Designing a minibinder against HupF/C

The target was a bacterial hydrogenase expression/formation protein of the HupF/C family. The binding site combined strand and loop residues, mixing hydrophobic side chains with polar and acidic ones. No binding was measured; every structure and outcome described here came from computational prediction.

Target sequence: MCLAIPGRILELRDDRMALVDMGGITRRVSLDLLEGVGVGDWVTIHVGFAISRIDETEARQTLELLRQIADAMEDPALAGLPVDEPSQAPESRGGPRALR

Starting sequence of the 94-residue binder: PSNHLSPAEIIAFIGEMRTVISIAIQLLRQGKVEDKVIKKYVRATFEELDVENPDEYVEEVMEFVKKVAGNGDEEEIEEMAEEFIEKLIDKIQQ

The predicted pose of the binder on its target:
Amino acid sequence: MCLAIPGRILELRDDRMALVDMGGITRRVSLDLLEGVGVGDWVTIHVGFAISRIDETEARQTLELLRQIADAMEDPALAGLPVDEPSQAPESRGGPRALR
Amino acid sequence: PSNHLSPAEIIAFIGEMRTVISIAIQLLRQGKVEDKVIKKYVRATFEELDVENPDEYVEEVMEFVKKVAGNGDEEEIEEMAEEFIEKLIDKIQQ
Repeated sequence: MCLAIPGRILELRDDRMALVDMGGITRRVSLDLLEGVGVGDWVTIHVGFAISRIDETEARQTLELLRQIADAMEDPALAGLPVDEPSQAPESRGGPRALR
Repeated sequence: PSNHLSPAEIIAFIGEMRTVISIAIQLLRQGKVEDKVIKKYVRATFEELDVENPDEYVEEVMEFVKKVAGNGDEEEIEEMAEEFIEKLIDKIQQ
């Protein structure tokens, strides 16, 4: 399945390479296709290349969706596993669902 | 990939090719990235798909995207890309 996975740039390296955090996994990614990205920026990644910049909100929503899809594919009874909120605990994605 | 692509492999191939073609067209239109860098990206996509001897297919993709990059009709480009991808799958499976 073709997936453009969001990641956050952690470090810049020589030869326009970067270390990128992709939902808890650090991967080496080429920045050859983009201009003006740096540490802390969010990008989408395809086949080891950063292909576009995205904002943090969009990136986190995408990562959450991918996590939910992965959970559903392994065990439907595990659907709704907690997803780490970006900044604030009281603003829950599913406060009413938290008892679920 | 083998000469026999499973339905799942075909779906993955189509999705990957649509993505790489779209990005390659965008890069050509911007004119800020050299052809050799675009080719590296296209080649990486074929390698991810385990396509053997990708050089000919990489050049076919580059020829196609250069042909359509000047076209302003996005719907026509999508139709042409769908046909191109279908033919590419046929070639790979032979």

On the target, His46, Phe49, Ile51 and Ser52 lay in strands, while Met1, Cys2, Leu3, Asp32, Leu33, Glu35 and Val47 lay in loops. The starting binder met this surface with Glu16, Thr19, Ile23 and Leu27 from its first helix, and Val37, Lys40, Tyr41, Ala44 and Glu48 from its second. Each trial made replacements in the binder and was compared with the running best, initially the starting design.

The first trial, Leu27Tyr in the first helix, was predicted to be neutral. Leucine had rested against target Leu33. Tyrosine kept that contact and added hydrogen bonds to the backbone of target Leu33 and Ile51. Such bonds need not bring a net gain, possibly because the polar groups must give up water to form them. Leu27 stayed.

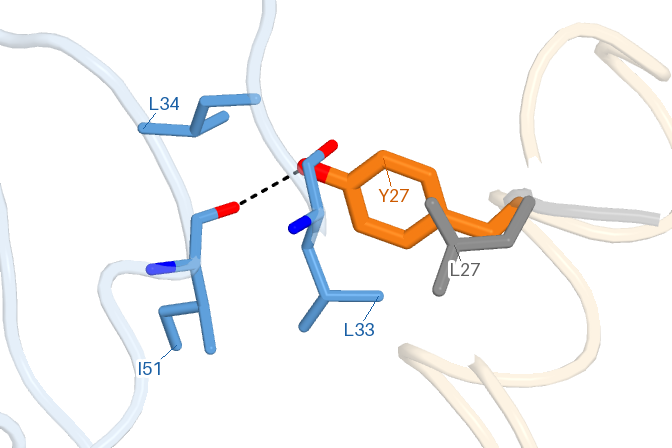
Leu27Tyr beside target Leu33, Leu34 and Ile51, with the old side chain gray, the new one orange and target residues blue. Throughout, dashed lines are the polar contacts of just the one model drawn; the text follows the consensus of the predictions, so the two can differ.

Ala44Val, in the second helix, ranked lower and was dropped. Both side chains touched target Val47 and Phe49, but nearby, binder Lys40 lost its salt bridge to target Asp32 and gained a contact with target Phe49. Valine branches close to the backbone, which suits helices poorly and may have disturbed the local fit.

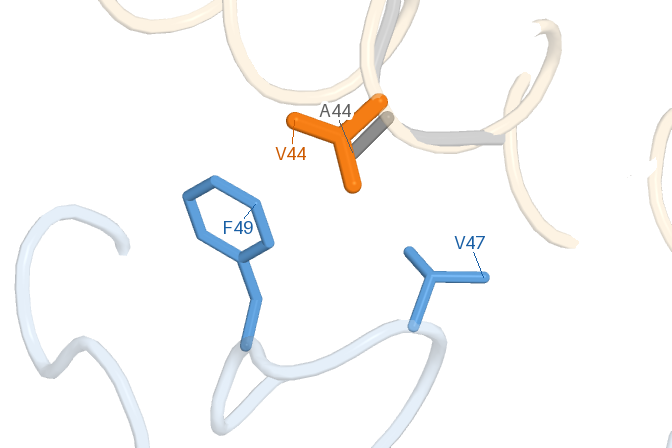
Ala44Val with target Val47 and Phe49.

Glu16Arg was predicted to bind more weakly. Glutamate, in the first helix, had touched target Cys2 and His46 and formed a hydrogen bond with the histidine. Arginine kept only the Cys2 contact, and binder Tyr41 also stopped packing against His46. A long, positively charged side chain that cannot accept a hydrogen bond was probably a poor partner for that histidine, and Glu16 was retained.

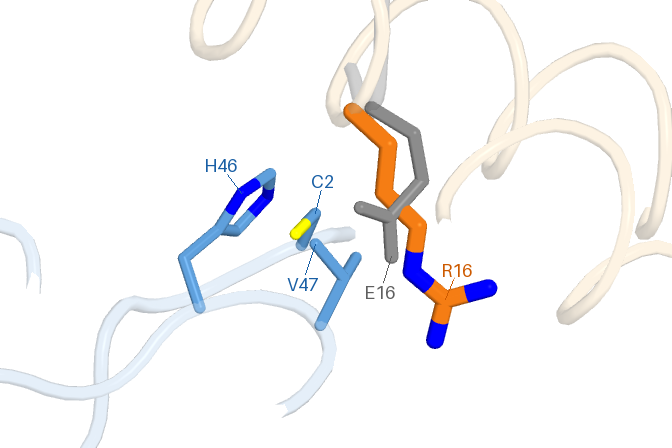
Glu16Arg near target Cys2, His46 and Val47, with the old binder laid onto the new pose.

Tyr41Val was predicted to be strongly deleterious. From the second helix, the tyrosine had reached target Leu33, His46, Val47, Phe49 and Ile51, and it also hydrogen-bonded to His46. With valine, the binder could not be placed reliably on the target. A short side chain presumably could not span this largely hydrophobic patch.

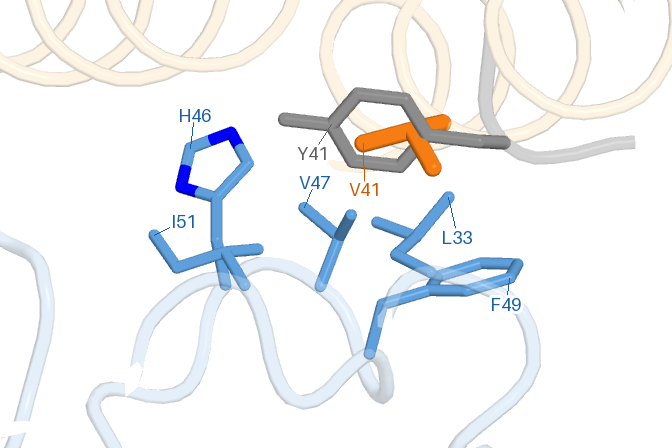
Tyr41Val among target Leu33, His46, Val47, Phe49 and Ile51.

Tyr41Ile also ranked far lower, again leaving the binding geometry uncertain. Isoleucine is larger than valine and very hydrophobic, but it has neither a flat ring nor a hydroxyl for target His46. Hydrophobicity alone appeared insufficient, and the tyrosine remained.

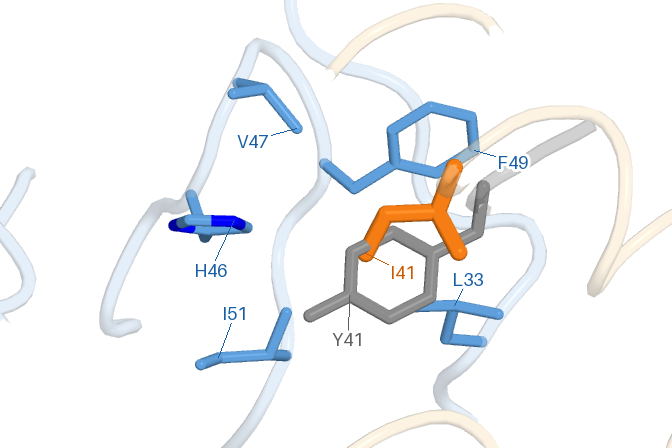
Tyr41Ile with target Leu33, His46, Val47, Phe49 and Ile51.

Ala44Lys left the ranking about the same and was not adopted. Like alanine, lysine lay against target Val47 and Phe49, presumably using its hydrocarbon stem while its charge stayed in water. Since this longer residue was tolerated, the earlier trouble with valine was more likely a matter of shape than of size.

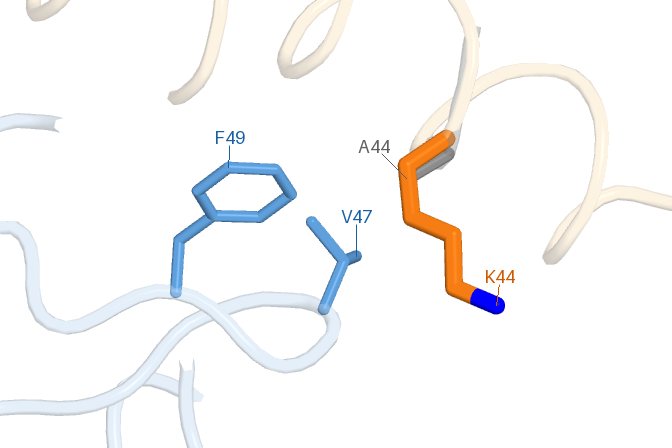
Ala44Lys next to target Val47 and Phe49.

Ile23Tyr, in the first helix, was expected to have little effect on affinity. Isoleucine had contacted target Ile51, and the larger aromatic side chain did the same without finding another partner. Extra bulk seemed to offer nothing here, so the starting design remained the running best.

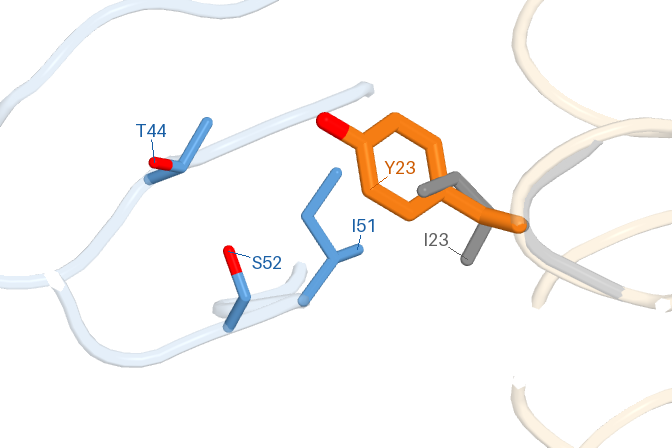
Ile23Tyr near target Thr44, Ile51 and Ser52, with the old binder superposed on the new pose.

Ile23Thr was predicted to bind more tightly and became the running best. Threonine touched target Ile51 just as isoleucine had, so the contacts did not explain the gain. One possibility is that a smaller, partly polar side chain sat more comfortably at this spot.

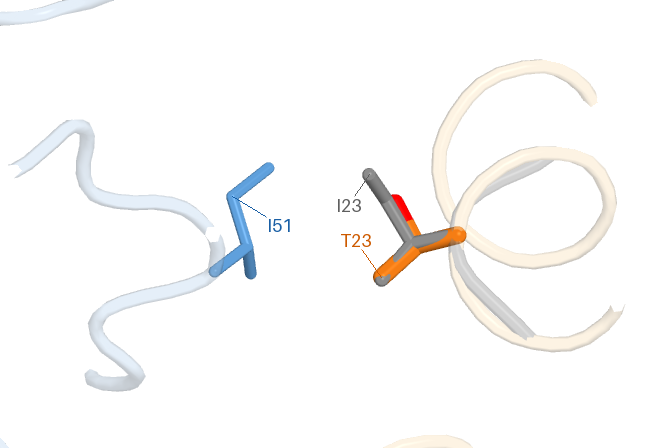
Ile23Thr and target Ile51, with the old binder laid onto the new pose.

Tyr41Asn, made on this new background, was predicted to destabilize the complex severely. No dependable binding arrangement emerged. Asparagine can form hydrogen bonds, but it is short and polar, and probably could not replace the ring's coverage of target Leu33, Val47, Phe49 and Ile51.

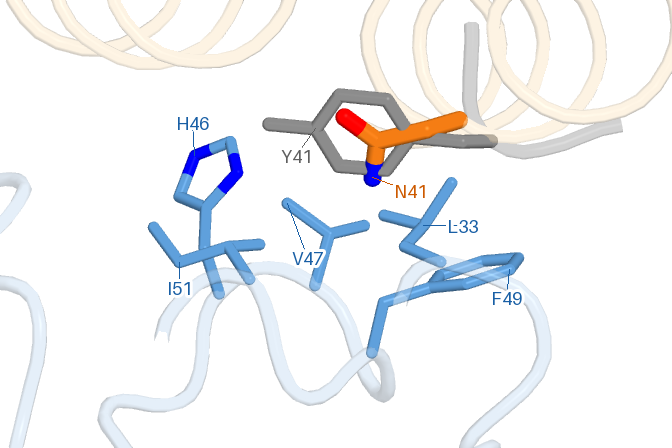
Tyr41Asn amid target Leu33, His46, Val47, Phe49 and Ile51.

Tyr41Ser was expected to reduce affinity sharply, and the binder's placement was again unresolved. Serine retains a hydroxyl but holds it close to the backbone, likely too far from target His46 and with no ring to fill the space between. The running best kept Tyr41.

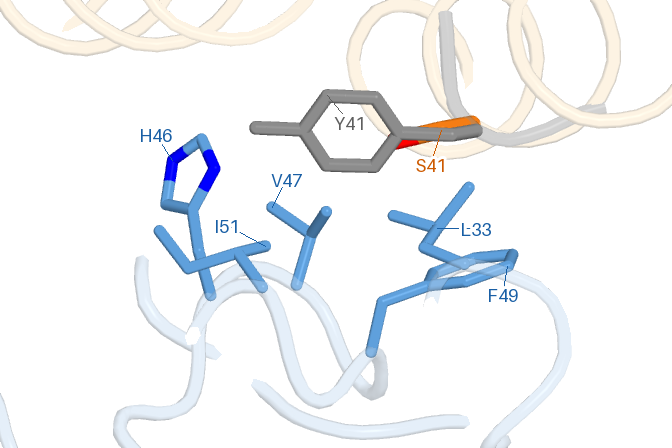
Tyr41Ser overlaid on the earlier design's pose, with target Leu33, His46, Val47, Phe49 and Ile51.

Glu9Ser+Gln26Arg ranked higher, and both replacements were carried forward. Neither of these first-helix positions had previously made a persistent contact with the target. Ser9 still made none, whereas Arg26 formed a hydrogen bond to the backbone of target Ile51. Arginine's reach and donor groups suit an exposed backbone carbonyl, making this a plausible source of the gain. However, neither replacement was tried alone, so the credit belonged to the pair.

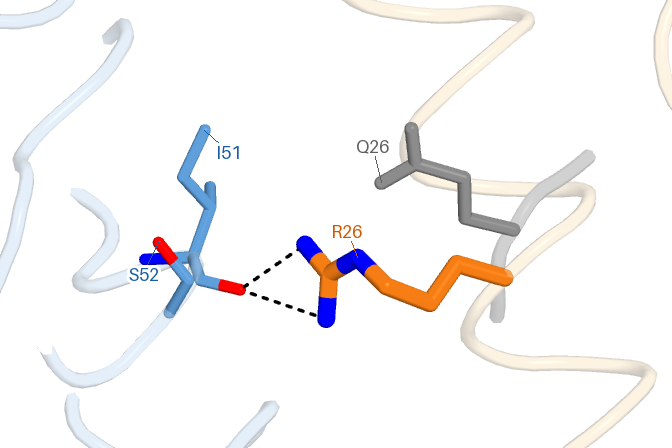
Gln26Arg beside target Ile51 and Ser52.

Val20Leu+Tyr41Ala ranked far lower, gave no trustworthy model of the complex and was discarded. Val20, in the first helix, had only grazed target His46, while alanine removed the ring and hydroxyl at position 41. The result resembled the other losses of that tyrosine. Leucine did not rescue the design, though its own effect could not be separated.

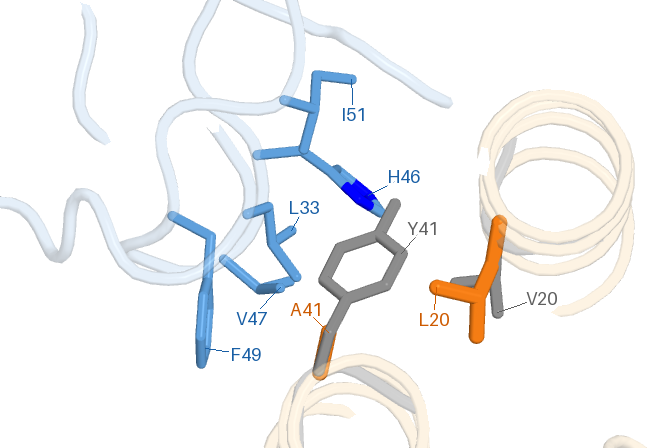
Val20Leu+Tyr41Ala laid onto the earlier design's pose, with target Leu33, His46, Val47, Phe49 and Ile51.

Thr19Ile+Phe46Leu was predicted to be neutral and was not kept. Binder Thr19 had touched target Cys2 and His46, and isoleucine retained only the histidine contact. The binder's own position 46, in the second helix, had no lasting contact with the target as either phenylalanine or leucine. The Cys2 contact may therefore have mattered little, although opposing effects within the pair could not be excluded.

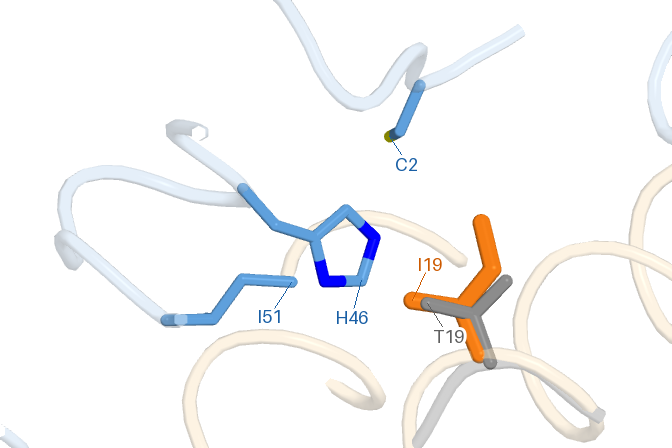
Thr19Ile near target Cys2, His46 and Ile51, with the old binder superposed on the new pose.

Glu16His was expected to enhance affinity and joined the running best. By this stage, glutamate touched and hydrogen-bonded to target His46 without contacting target Cys2. Histidine preserved the hydrogen bond and shifted its packing to target Leu3. Its ring can accept a hydrogen bond, as glutamate can and arginine cannot, and also offers a flat face to a leucine. That combination may explain the improvement.

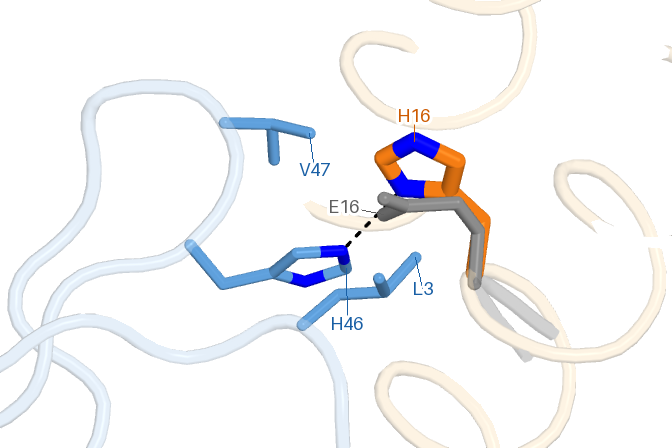
Glu16His with target Leu3, His46 and Val47, the old binder laid onto the new pose.

Val37His, in the second helix, ranked level with the running best. Both side chains leaned against target Asp32. Histidine could in principle hydrogen-bond to the aspartate, but no such bond appeared, and Val37 stayed.

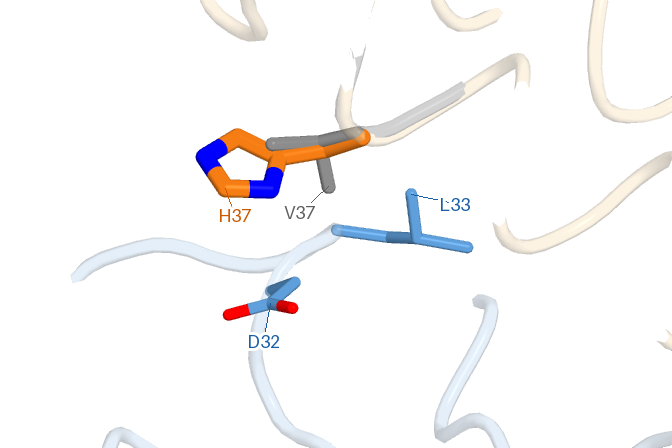
Val37His beside target Asp32 and Leu33, with the old binder superposed on the new pose.

Lys40Arg was predicted to bind about as tightly as the running best. Lysine at this point formed a salt bridge with target Asp32 and also touched target Phe49. Arginine kept the salt bridge but lost the Phe49 contact, suggesting that the positive charge mattered more than the packing. Lys40 was retained.

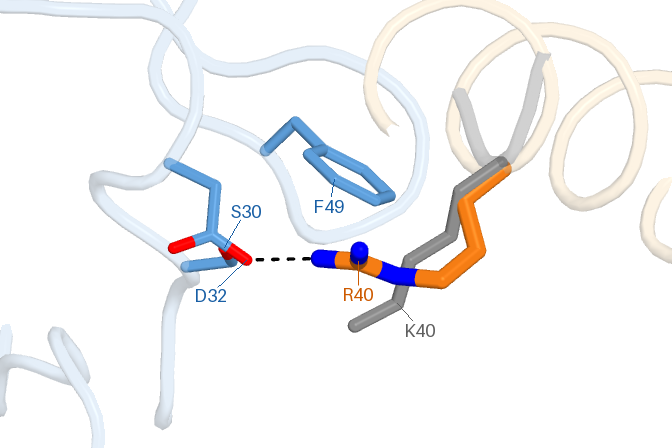
Lys40Arg with target Ser30, Asp32 and Phe49.

Arg26Val+Lys40Phe was predicted to be deleterious and was set aside. Valine lost the hydrogen bond to the backbone of target Ile51. Phenylalanine stayed against target Phe49 but could not form the salt bridge with target Asp32. Binder Thr19 gained a contact with target Cys2, evidently without compensating. The lost polar interactions probably accounted for the decline, but the cost could not be divided between the replacements.

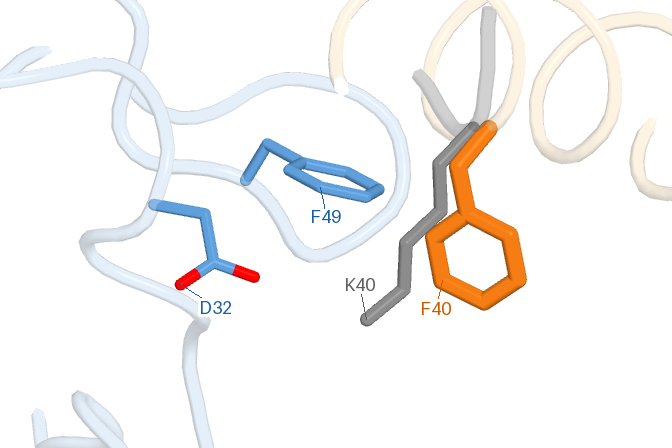
Lys40Phe near target Asp32 and Phe49.

The overall best design was Glu9Ser+Glu16His+Ile23Thr+Gln26Arg. It ranked far higher than the start, and its interface was predicted with confidence.

Final sequence: PSNHLSPASIIAFIGHMRTVISTAIRLLRQGKVEDKVIKKYVRATFEELDVENPDEYVEEVMEFVKKVAGNGDEEEIEEMAEEFIEKLIDKIQQ

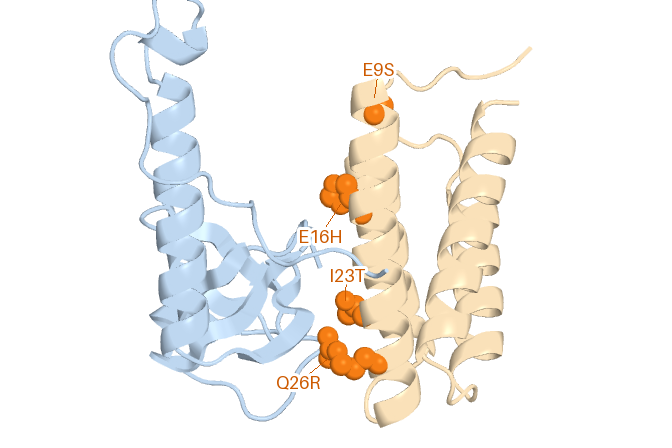
The whole final complex, with the target pale blue, the binder pale orange and side chains that differ from the start as orange spheres.

Above all, the predictions favored tyrosine at binder position 41, with its ring against target Leu33, Val47, Phe49 and Ile51 and a hydrogen bond to target His46. Around it, they favored histidine at binder position 16 for target His46 and Leu3, a small threonine at 23 against target Ile51, and lysine or arginine at 40 for target Asp32. Arginine at 26, reaching the backbone of target Ile51, was favored in combination with serine at 9. Binder Thr19, Leu27, Lys32, Val33, Val37, Ala44 and Glu48 completed the modelled interface.

The predictions argued against smaller aliphatic or polar residues at binder position 41, arginine at 16, valine at 44, and exchanging the basic residues at 26 and 40 together for hydrophobic ones. The larger side chains tried at 23, 27, 37 and 44 brought no predicted gain. In these models, the target was best served by a well-placed aromatic anchor surrounded by side chains that matched its polar groups.